Client: What surface does this nanobody cover on its target, the calponin-homology domain of Dictyostelium discoideum fimbrin?

The target is: PIADADIVNWTNSKLSAAGKKQISGFKDSTISTGIPILDVIEAVRPGSVDPALVATSGSAEDNLLNAKLAVSTARKVGAVVFALPEDIVEVKPKMVLTLFASLWQVEM

The starting nanobody is: QWQLVESGGGLVQAGGSLRLSCTASGFTLSNADLGWYRQTAGNEREWVAFIHLIIDSIYADSVKGRFTISRDNAKNTVYLQMNSLKPEDTAVYYCAAALVRGRGGYAYWGQGTPVTVSS

Folding the sequences together gives this model.
């Protein structure tokens, strides 16, 4: 099995290659915005995320919208998603871990 | 047709144990990510335990050390061994399976098996 640290490193390699801010791990509070997940999805499948649909206010309502978009878009690009949008907004580390692991599987 | 059927739920005293089973028909679990979820009345479904194809099994903090998820590929079945049960574990338990390759990540859900833990 792939270690948690390897998933973080892979995630951050995708973010860095796209010129995006890295995460500190699966408890990183920026994950609640949905944006790091959307950025990884776009890096895995360019053109999959419409930037006009990504909300940037940081409000709870907008964060939940981004999380819903992240779940639906991850599925469209072939990832298995058990995480709920609420798991993303609340930054539940184990569900965040599974989501990034499933995105890595798309590249495999 | 594709389905998941949970069994093993019921009424149990606090401190007791139950083993939930979830058997797939119409598809093979060996190539699937597998999970158990639970839902209490009036609340959202919450994740309990998960087997991912590429990472170690993971558990919600509230069940870690007490619950064990496992898979028997020969029986096409996933299990949840629930030990040291508490009244807060009372919920309907659902299994889920998702095929990873070639299908766009579809998840299949069982009908649920109720578990009641009395004090």
């Amino acid at each position: 099995p792939i270690a948690d640290a390897d998933i973080v490193n892979w995630t951050n390699s995708k973010l860095s290659a796209a010129g995006k801010k890295q995460i500190s791990g699966f408890k990183d509070s920026t994950i609640s915005t949905g944006i790091p997940i959307l950025d990884v999805i776009e890096a895995v499948r360019p053109g999959s995320v419409d930037p006009a649909l990504v909300a940037t206010s940081g409000s709870a309502e907008d964060n939940l919208l981004n999380a819903k978009l992240a779940v639906s878009t991850a599925r469209k690009v072939g990832a298995v998603v058990f995480a709920l949008p609420e798991d993303i907004v609340e930054v539940k580390p184990k569900m965040v871990l599974t989501l990034f692991a499933s995105l890595w599987q798309v590249e495999m | 047709q594709w389905q998941l059927v949970e069994s093993g739920g019921g009424l149990v005293q606090a401190g007791g144990s139950l083993r939930l089973s979830c058997t797939a028909s119409g598809f093979t679990l060996s190539n699937a990510d597998l999970g158990w979820y639970r839902q209490t009345a009036g609340n959202e479904r919450e994740w309990v335990a998960f087997i991912h194809l590429i990472i170690d099994s993971i558990y919600a903090d509230s069940v870690k050390g007490r619950f064990t998820i496992s898979r028997d590929n020969a029986k096409n079945t996933v299990y949840l061994q629930m030990n040291s049960l508490k009244p807060e574990d009372t919920a309907v338990y659902y299994c889920a399976a998702a095929l990873v390759r070639g299908r766009g990540g579809y998840a299949y859900w069982g009908q649920g098996t109720p578990v009641t833990v009395s004090s």

Consultant: It covers a patch of helices and loops that includes both ends of the domain, mixing nonpolar side chains with polar and charged ones. The structures are computed, so every effect on binding is a prediction rather than a measurement. Numbering is sequential along each chain, not an antibody scheme.

Client: The starting design has no reliably modelled binding position. What does A107I do in its CDR3?

Consultant: A107I comes out ahead in the prediction and becomes the current lead. The nanobody now settles into place, with I107 against target F82. The larger side chain probably reaches an aromatic surface that alanine cannot cover.

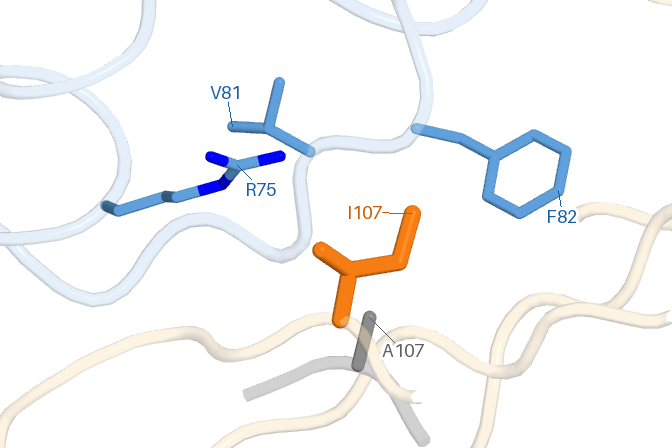
A107I is shown with target R75, V81 and F82, the old side chain in gray, the new in orange and target residues in blue. Only one of the repeated predictions is pictured each time, with dashes for its possible hydrogen bonds; the text goes by what most predictions agree on, which may be fewer bonds.

Client: What about adding G104A+G105E?

Consultant: With G104A+G105E, predicted binding is weaker. In the current lead, binder G104 grazes target R75 and G78, while binder G105 shares a backbone hydrogen bond with R75. The mutant has no dependable placement. New side chains may disturb this turn, but neither substitution is isolated.

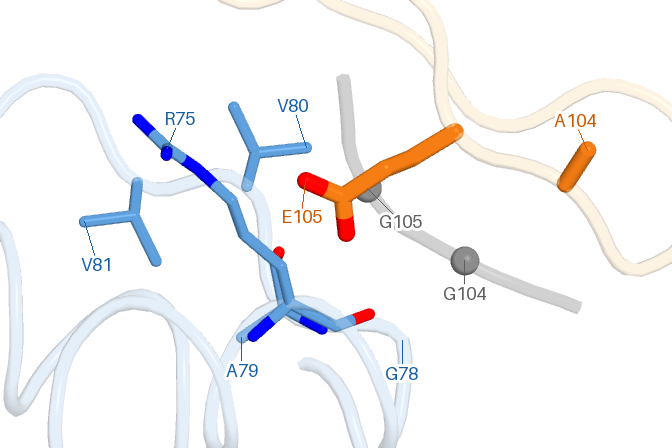
G104A+G105E is shown with target R75, G78, A79, V80 and V81.

Client: How does D33T+A98S compare?

Consultant: D33T+A98S comes out behind in the prediction. In CDR1, T33 keeps the contact with target V80 and adds F82, which binder position 98 still touches. Binder L53 and G105 gain contacts, but binder H52 loses its hydrogen bond to target Q105. That loss, or a hydroxyl on a nonpolar patch, may outweigh the gains.

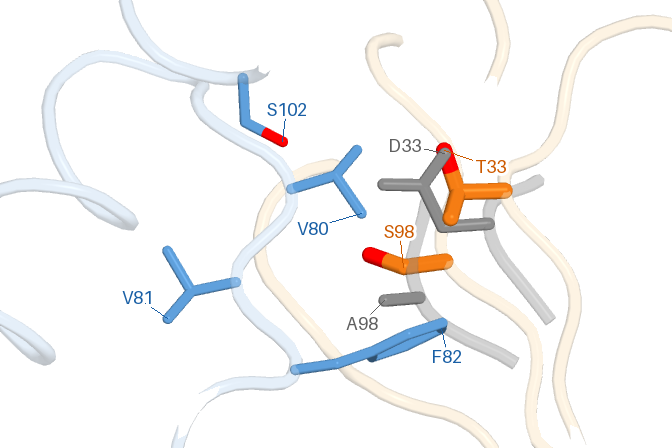
D33T+A98S is shown with target V80, V81, F82 and S102.

Client: And I55A+G105F?

Consultant: I55A+G105F is predicted to be very damaging, leaving no convincing complex. In the current lead, CDR2 residue I55 rests on target I7 and L97. Alanine could leave a gap there, while phenylalanine could strain the binder backbone that bonds to target R75.

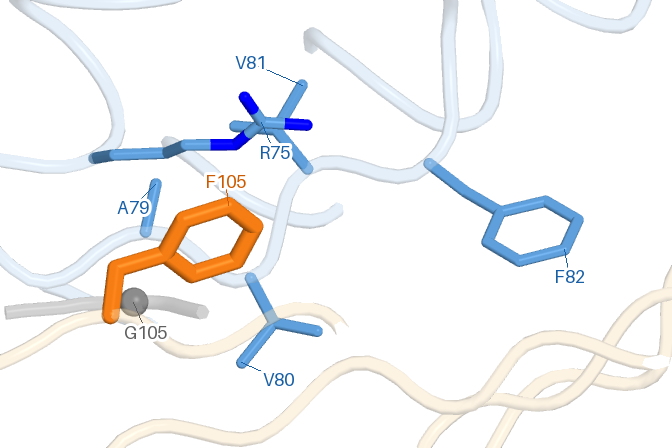
G105F, laid onto the earlier design's pose, is shown with target R75, A79, V80, V81 and F82.

Client: What happens with A96D+L99S?

Consultant: A96D+L99S is predicted to bind much more weakly, and its position becomes uncertain. Binder A96 lies against target F82 in the current lead, and binder L99 brushes target V80. Both substitutions add polarity near nonpolar residues, and burying aspartate's charge may be especially costly.

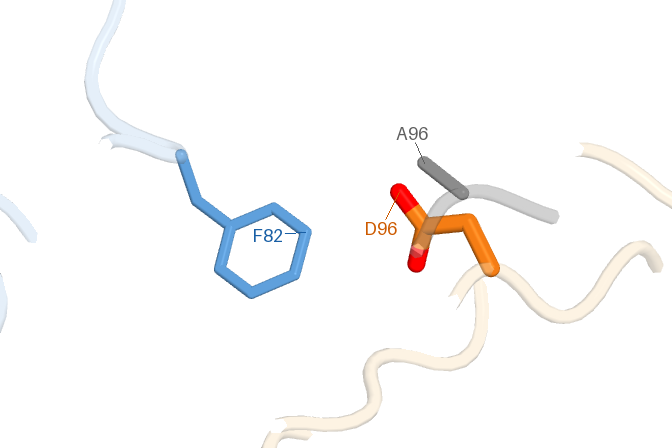
A96D is shown with target F82.

Client: What about I58Q+A98I?

Consultant: I58Q+A98I falls far behind in the prediction, with no settled binding mode. Beforehand, binder I58 leans on target K94 and binder A98 on target F82. Glutamine may suit lysine's hydrocarbon stem less well, or isoleucine may crowd the ring.

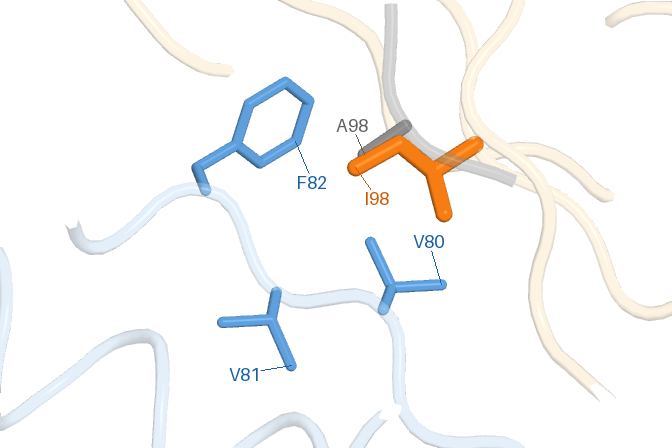
A98I is shown with target V80, V81 and F82.

Client: And A96S+A98V?

Consultant: Predicted binding is much weaker for A96S+A98V, which also lacks a reliable placement. Both binder alanines touch target F82 in the current lead. Their methyl groups plausibly fit a tight space where a hydroxyl or a branched side chain does not.

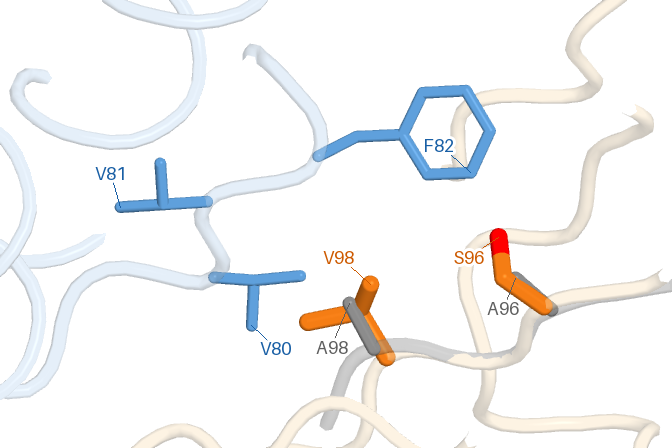
A96S+A98V is shown with target V80, V81 and F82.

Client: In CDR2, what does I54T+I55R do?

Consultant: I54T+I55R is predicted to be severely damaging. Binder I54 normally pairs its backbone with target I2 and nestles against I2, A101 and Q105, while its neighbor covers target I7 and L97. The mutant has no clear docking position, probably because polar and charged groups suit this mostly hydrophobic surface poorly.

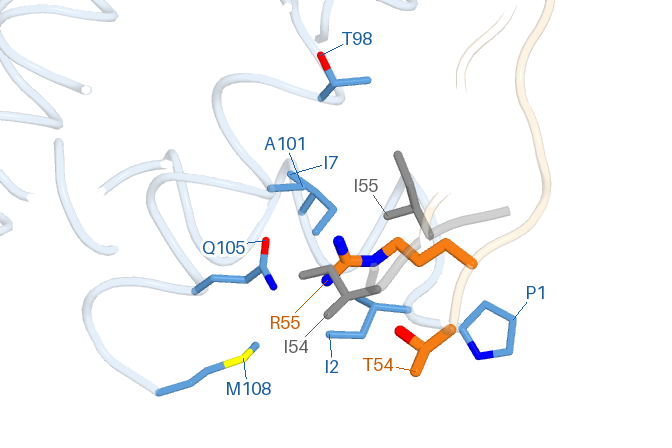
I54T+I55R, laid onto the earlier design's pose, is shown with target P1, I2, I7, T98, A101, Q105 and M108.

Client: How about D33E alone?

Consultant: D33E is predicted to be tolerated, with no real change, and is not carried forward. Either acid touches target V80. Binder I55 gains contact with target I2 while binder H52 loses its hydrogen bond to target Q105, changes that may offset each other.

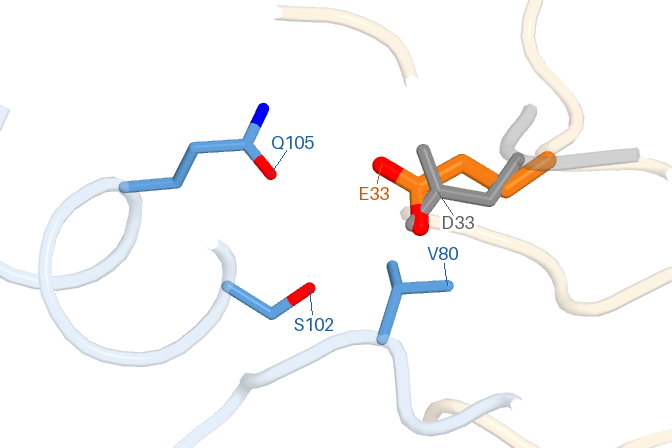
D33E is shown with target V80, S102 and Q105.

Client: What does H52L+I107Q give?

Consultant: H52L+I107Q is predicted to bind more weakly, without a trustworthy placement. In the current lead, binder H52 touches target T98, A101 and Q105 and hydrogen-bonds to S102 and Q105. Leucine cannot make those bonds, and glutamine replaces a hydrophobic partner of target F82. Either could be responsible.

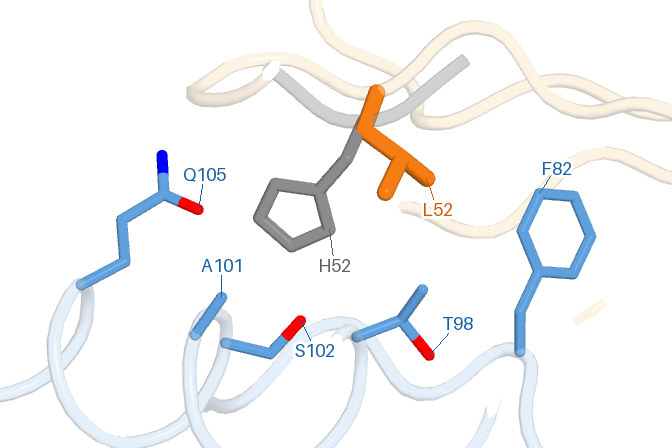
H52L is shown with target F82, T98, A101, S102 and Q105.

Client: And H52F?

Consultant: H52F is predicted to bind much more tightly and joins A107I in the current lead. F52 gives up histidine's hydrogen bonds, keeps target T98 and reaches target F82. Nearby contacts shift: binder D33 moves from target V80 to F82, and binder I55 and V100 gain target A101 and Q105, respectively, while binder Y37 and F50 each lose a contact. Packing one aromatic ring against another seems worth more here than the polar bonds.

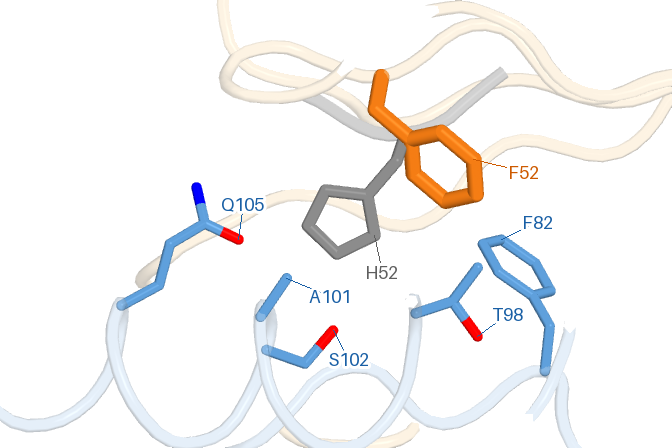
H52F is shown with target F82, T98, A101, S102 and Q105.

Client: What about R101F in CDR3?

Consultant: R101F comes out far behind in the prediction. The arginine only skims target Q105, and the phenylalanine finds no consistent partner. The contacts do not explain so large an effect.

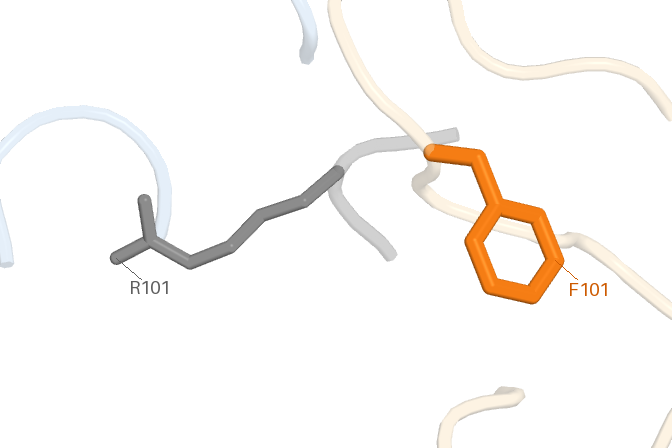
R101F is shown with the old binder laid onto the new pose and no target residue close enough to draw.

Client: How does A98P+G104A fare?

Consultant: A98P+G104A makes predicted binding far weaker. Proline retains alanine's contacts with target V80 and F82, while binder position 104 loses its faint touch on target R75. Farther away, target K94 loses a hydrogen bond from binder Y59 and a salt bridge with binder D61, and binder I55 leaves target T98. A stiffer CDR3 may tilt the whole nanobody.

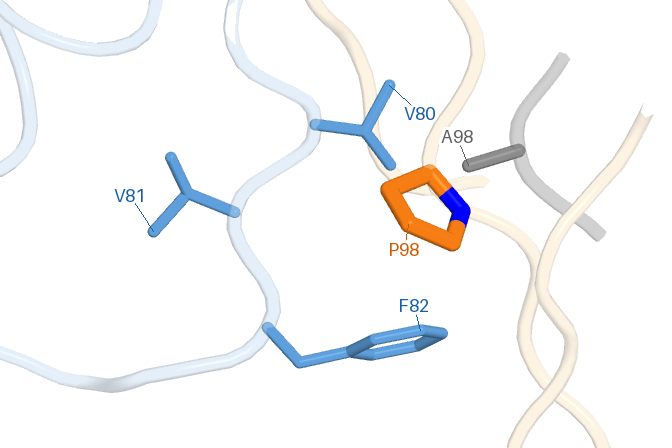
A98P is shown with target V80, V81 and F82.

Client: And I55V?

Consultant: I55V is predicted to be highly damaging. In the current lead, binder I55 fits among target I7, L97, T98 and A101, but with valine no convincing complex emerges. Only one carbon is removed, which suggests that the side chain must fill this site as well as be hydrophobic.

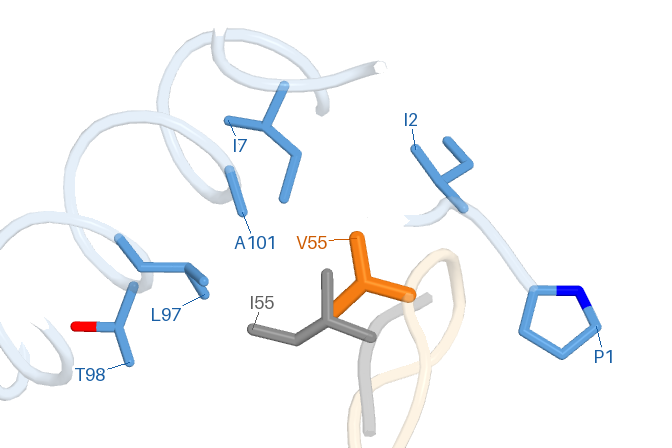
I55V is shown with target P1, I2, I7, L97, T98 and A101.

Client: What happens with R103G+G104E?

Consultant: Predicted binding is stronger with R103G+G104E, and both enter the current lead. Binder R103 has no lasting contact, whereas G103 forms a backbone hydrogen bond with target G78. Binder position 104 goes from grazing target R75 to resting on K76. The backbones of binder G105 and target R75 pair again, and binder Y37 returns to target F82, though binder V100 leaves target Q105. Glycine may let the loop approach while glutamate suits the basic surroundings, but their contributions cannot be separated.

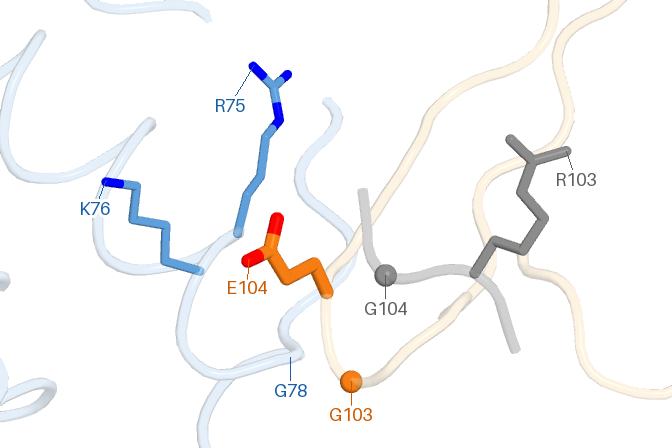
R103G+G104E is shown with target R75, K76 and G78.

Client: What about Y59F+A96S?

Consultant: Y59F+A96S comes out behind in the prediction. Binder position 59 keeps its backbone hydrogen bond to target K94, and position 96 remains at the edge of target F82. These unchanged contacts leave the decline unexplained.

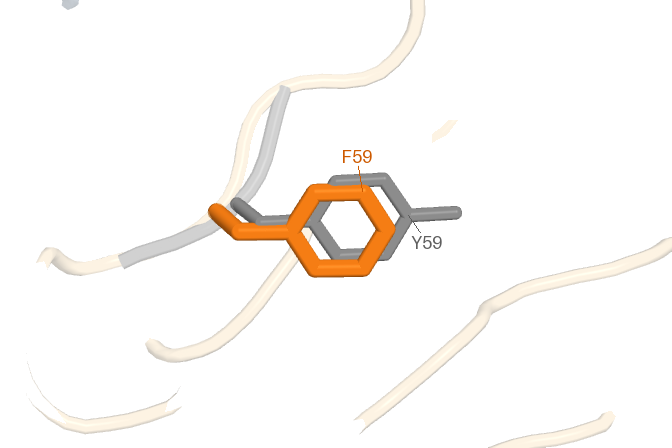
Y59F is shown with no target residue close enough to draw.

Client: And D56Y+G105Q?

Consultant: D56Y+G105Q is predicted to bind far more weakly. Where binder D56 touches target P1, tyrosine spreads over I2, A3, D4, I7 and A101 and hydrogen-bonds to D4. The new glutamine hydrogen-bonds to target R75 and V81. However, the backbone pairings with target I2 and R75 disappear, as does packing by binder Y37 on target F82 and binder I55 on target A101. The bulkier residues may make their contacts by displacing more valuable ones.

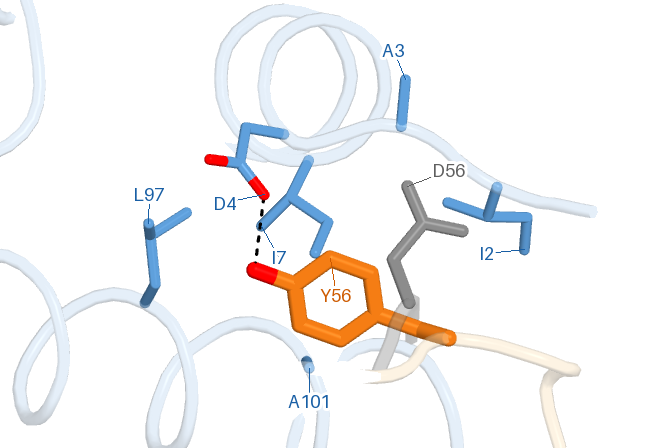
D56Y is shown with target I2, A3, D4, I7, L97 and A101, the old binder laid onto the new pose.

Client: How does D56H+L99V compare?

Consultant: D56H+L99V is predicted to be advantageous and becomes the current lead. Binder position 56 trades its contact with target P1 for a hydrogen bond to D4, and binder I55 gains packing against target I7. Binder V99, like leucine, only brushes target V80. Replacing an acid near target D4 with a hydrogen-bond donor is a plausible cause, although no mutant isolates it.

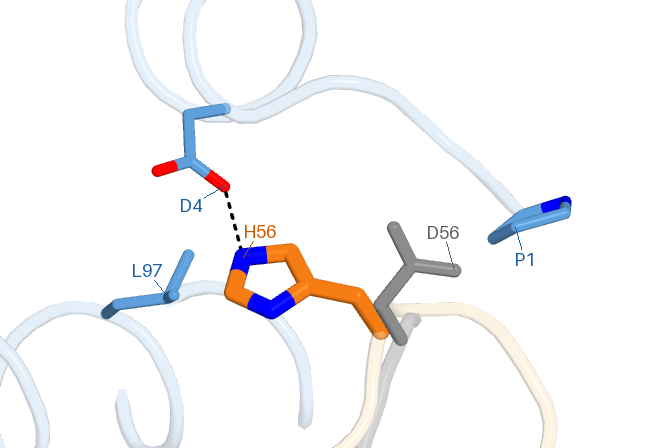
D56H is shown with target P1, D4 and L97.

Client: Which design ranks highest overall?

Consultant: The one carrying H52F+D56H+L99V+R103G+G104E+A107I. It comes out far ahead of the start in the prediction, with a confidently modelled interface.

Its sequence is: QWQLVESGGGLVQAGGSLRLSCTASGFTLSNADLGWYRQTAGNEREWVAFIFLIIHSIYADSVKGRFTISRDNAKNTVYLQMNSLKPEDTAVYYCAAAVVRGGEGYIYWGQGTPVTVSS

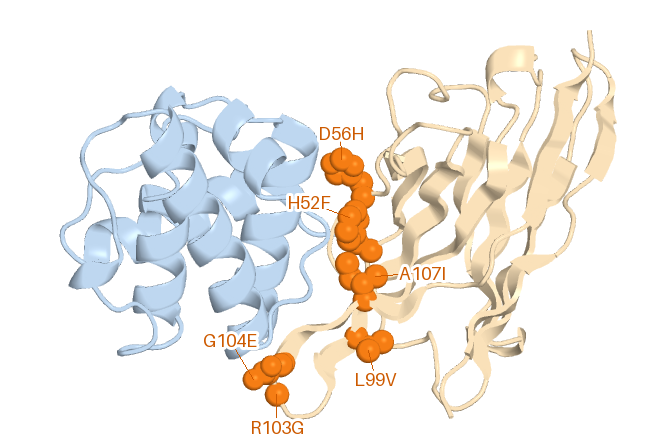
The whole final complex is shown with the target pale blue, the binder pale orange and side chains that differ from the start as orange spheres.

Client: So what does this target want from a binder?

Consultant: The predictions favor close nonpolar packing in two places. Around target F82, they favor binder F52, I107 and a small A98, supported by D33, Y37 and F50. Where the domain's ends meet, they favor binder I54 against target I2, and I55 among target I7, L97, T98 and A101. Single substitutions give the clearest support for an aromatic phenylalanine at 52 and isoleucines at 55 and 107.

At the rim, they favor binder glycines at 103 and 105, whose backbones bond to target G78 and R75, an acid at binder 104 beside target K76, and a modest-sized hydrogen-bond donor at binder 56 facing target D4. Target K94 is held by binder W47 and I58, the Y59 backbone and a D61 salt bridge.

The predictions disfavor shortening binder I55 or replacing binder R101 with phenylalanine. Less directly, paired substitutions argue against polar residues at binder 54, 55 and 96, anything larger than alanine at 98, and a bulky side chain at 105. They give no reward to extra contacts that come at the expense of the existing packing and backbone hydrogen bonds.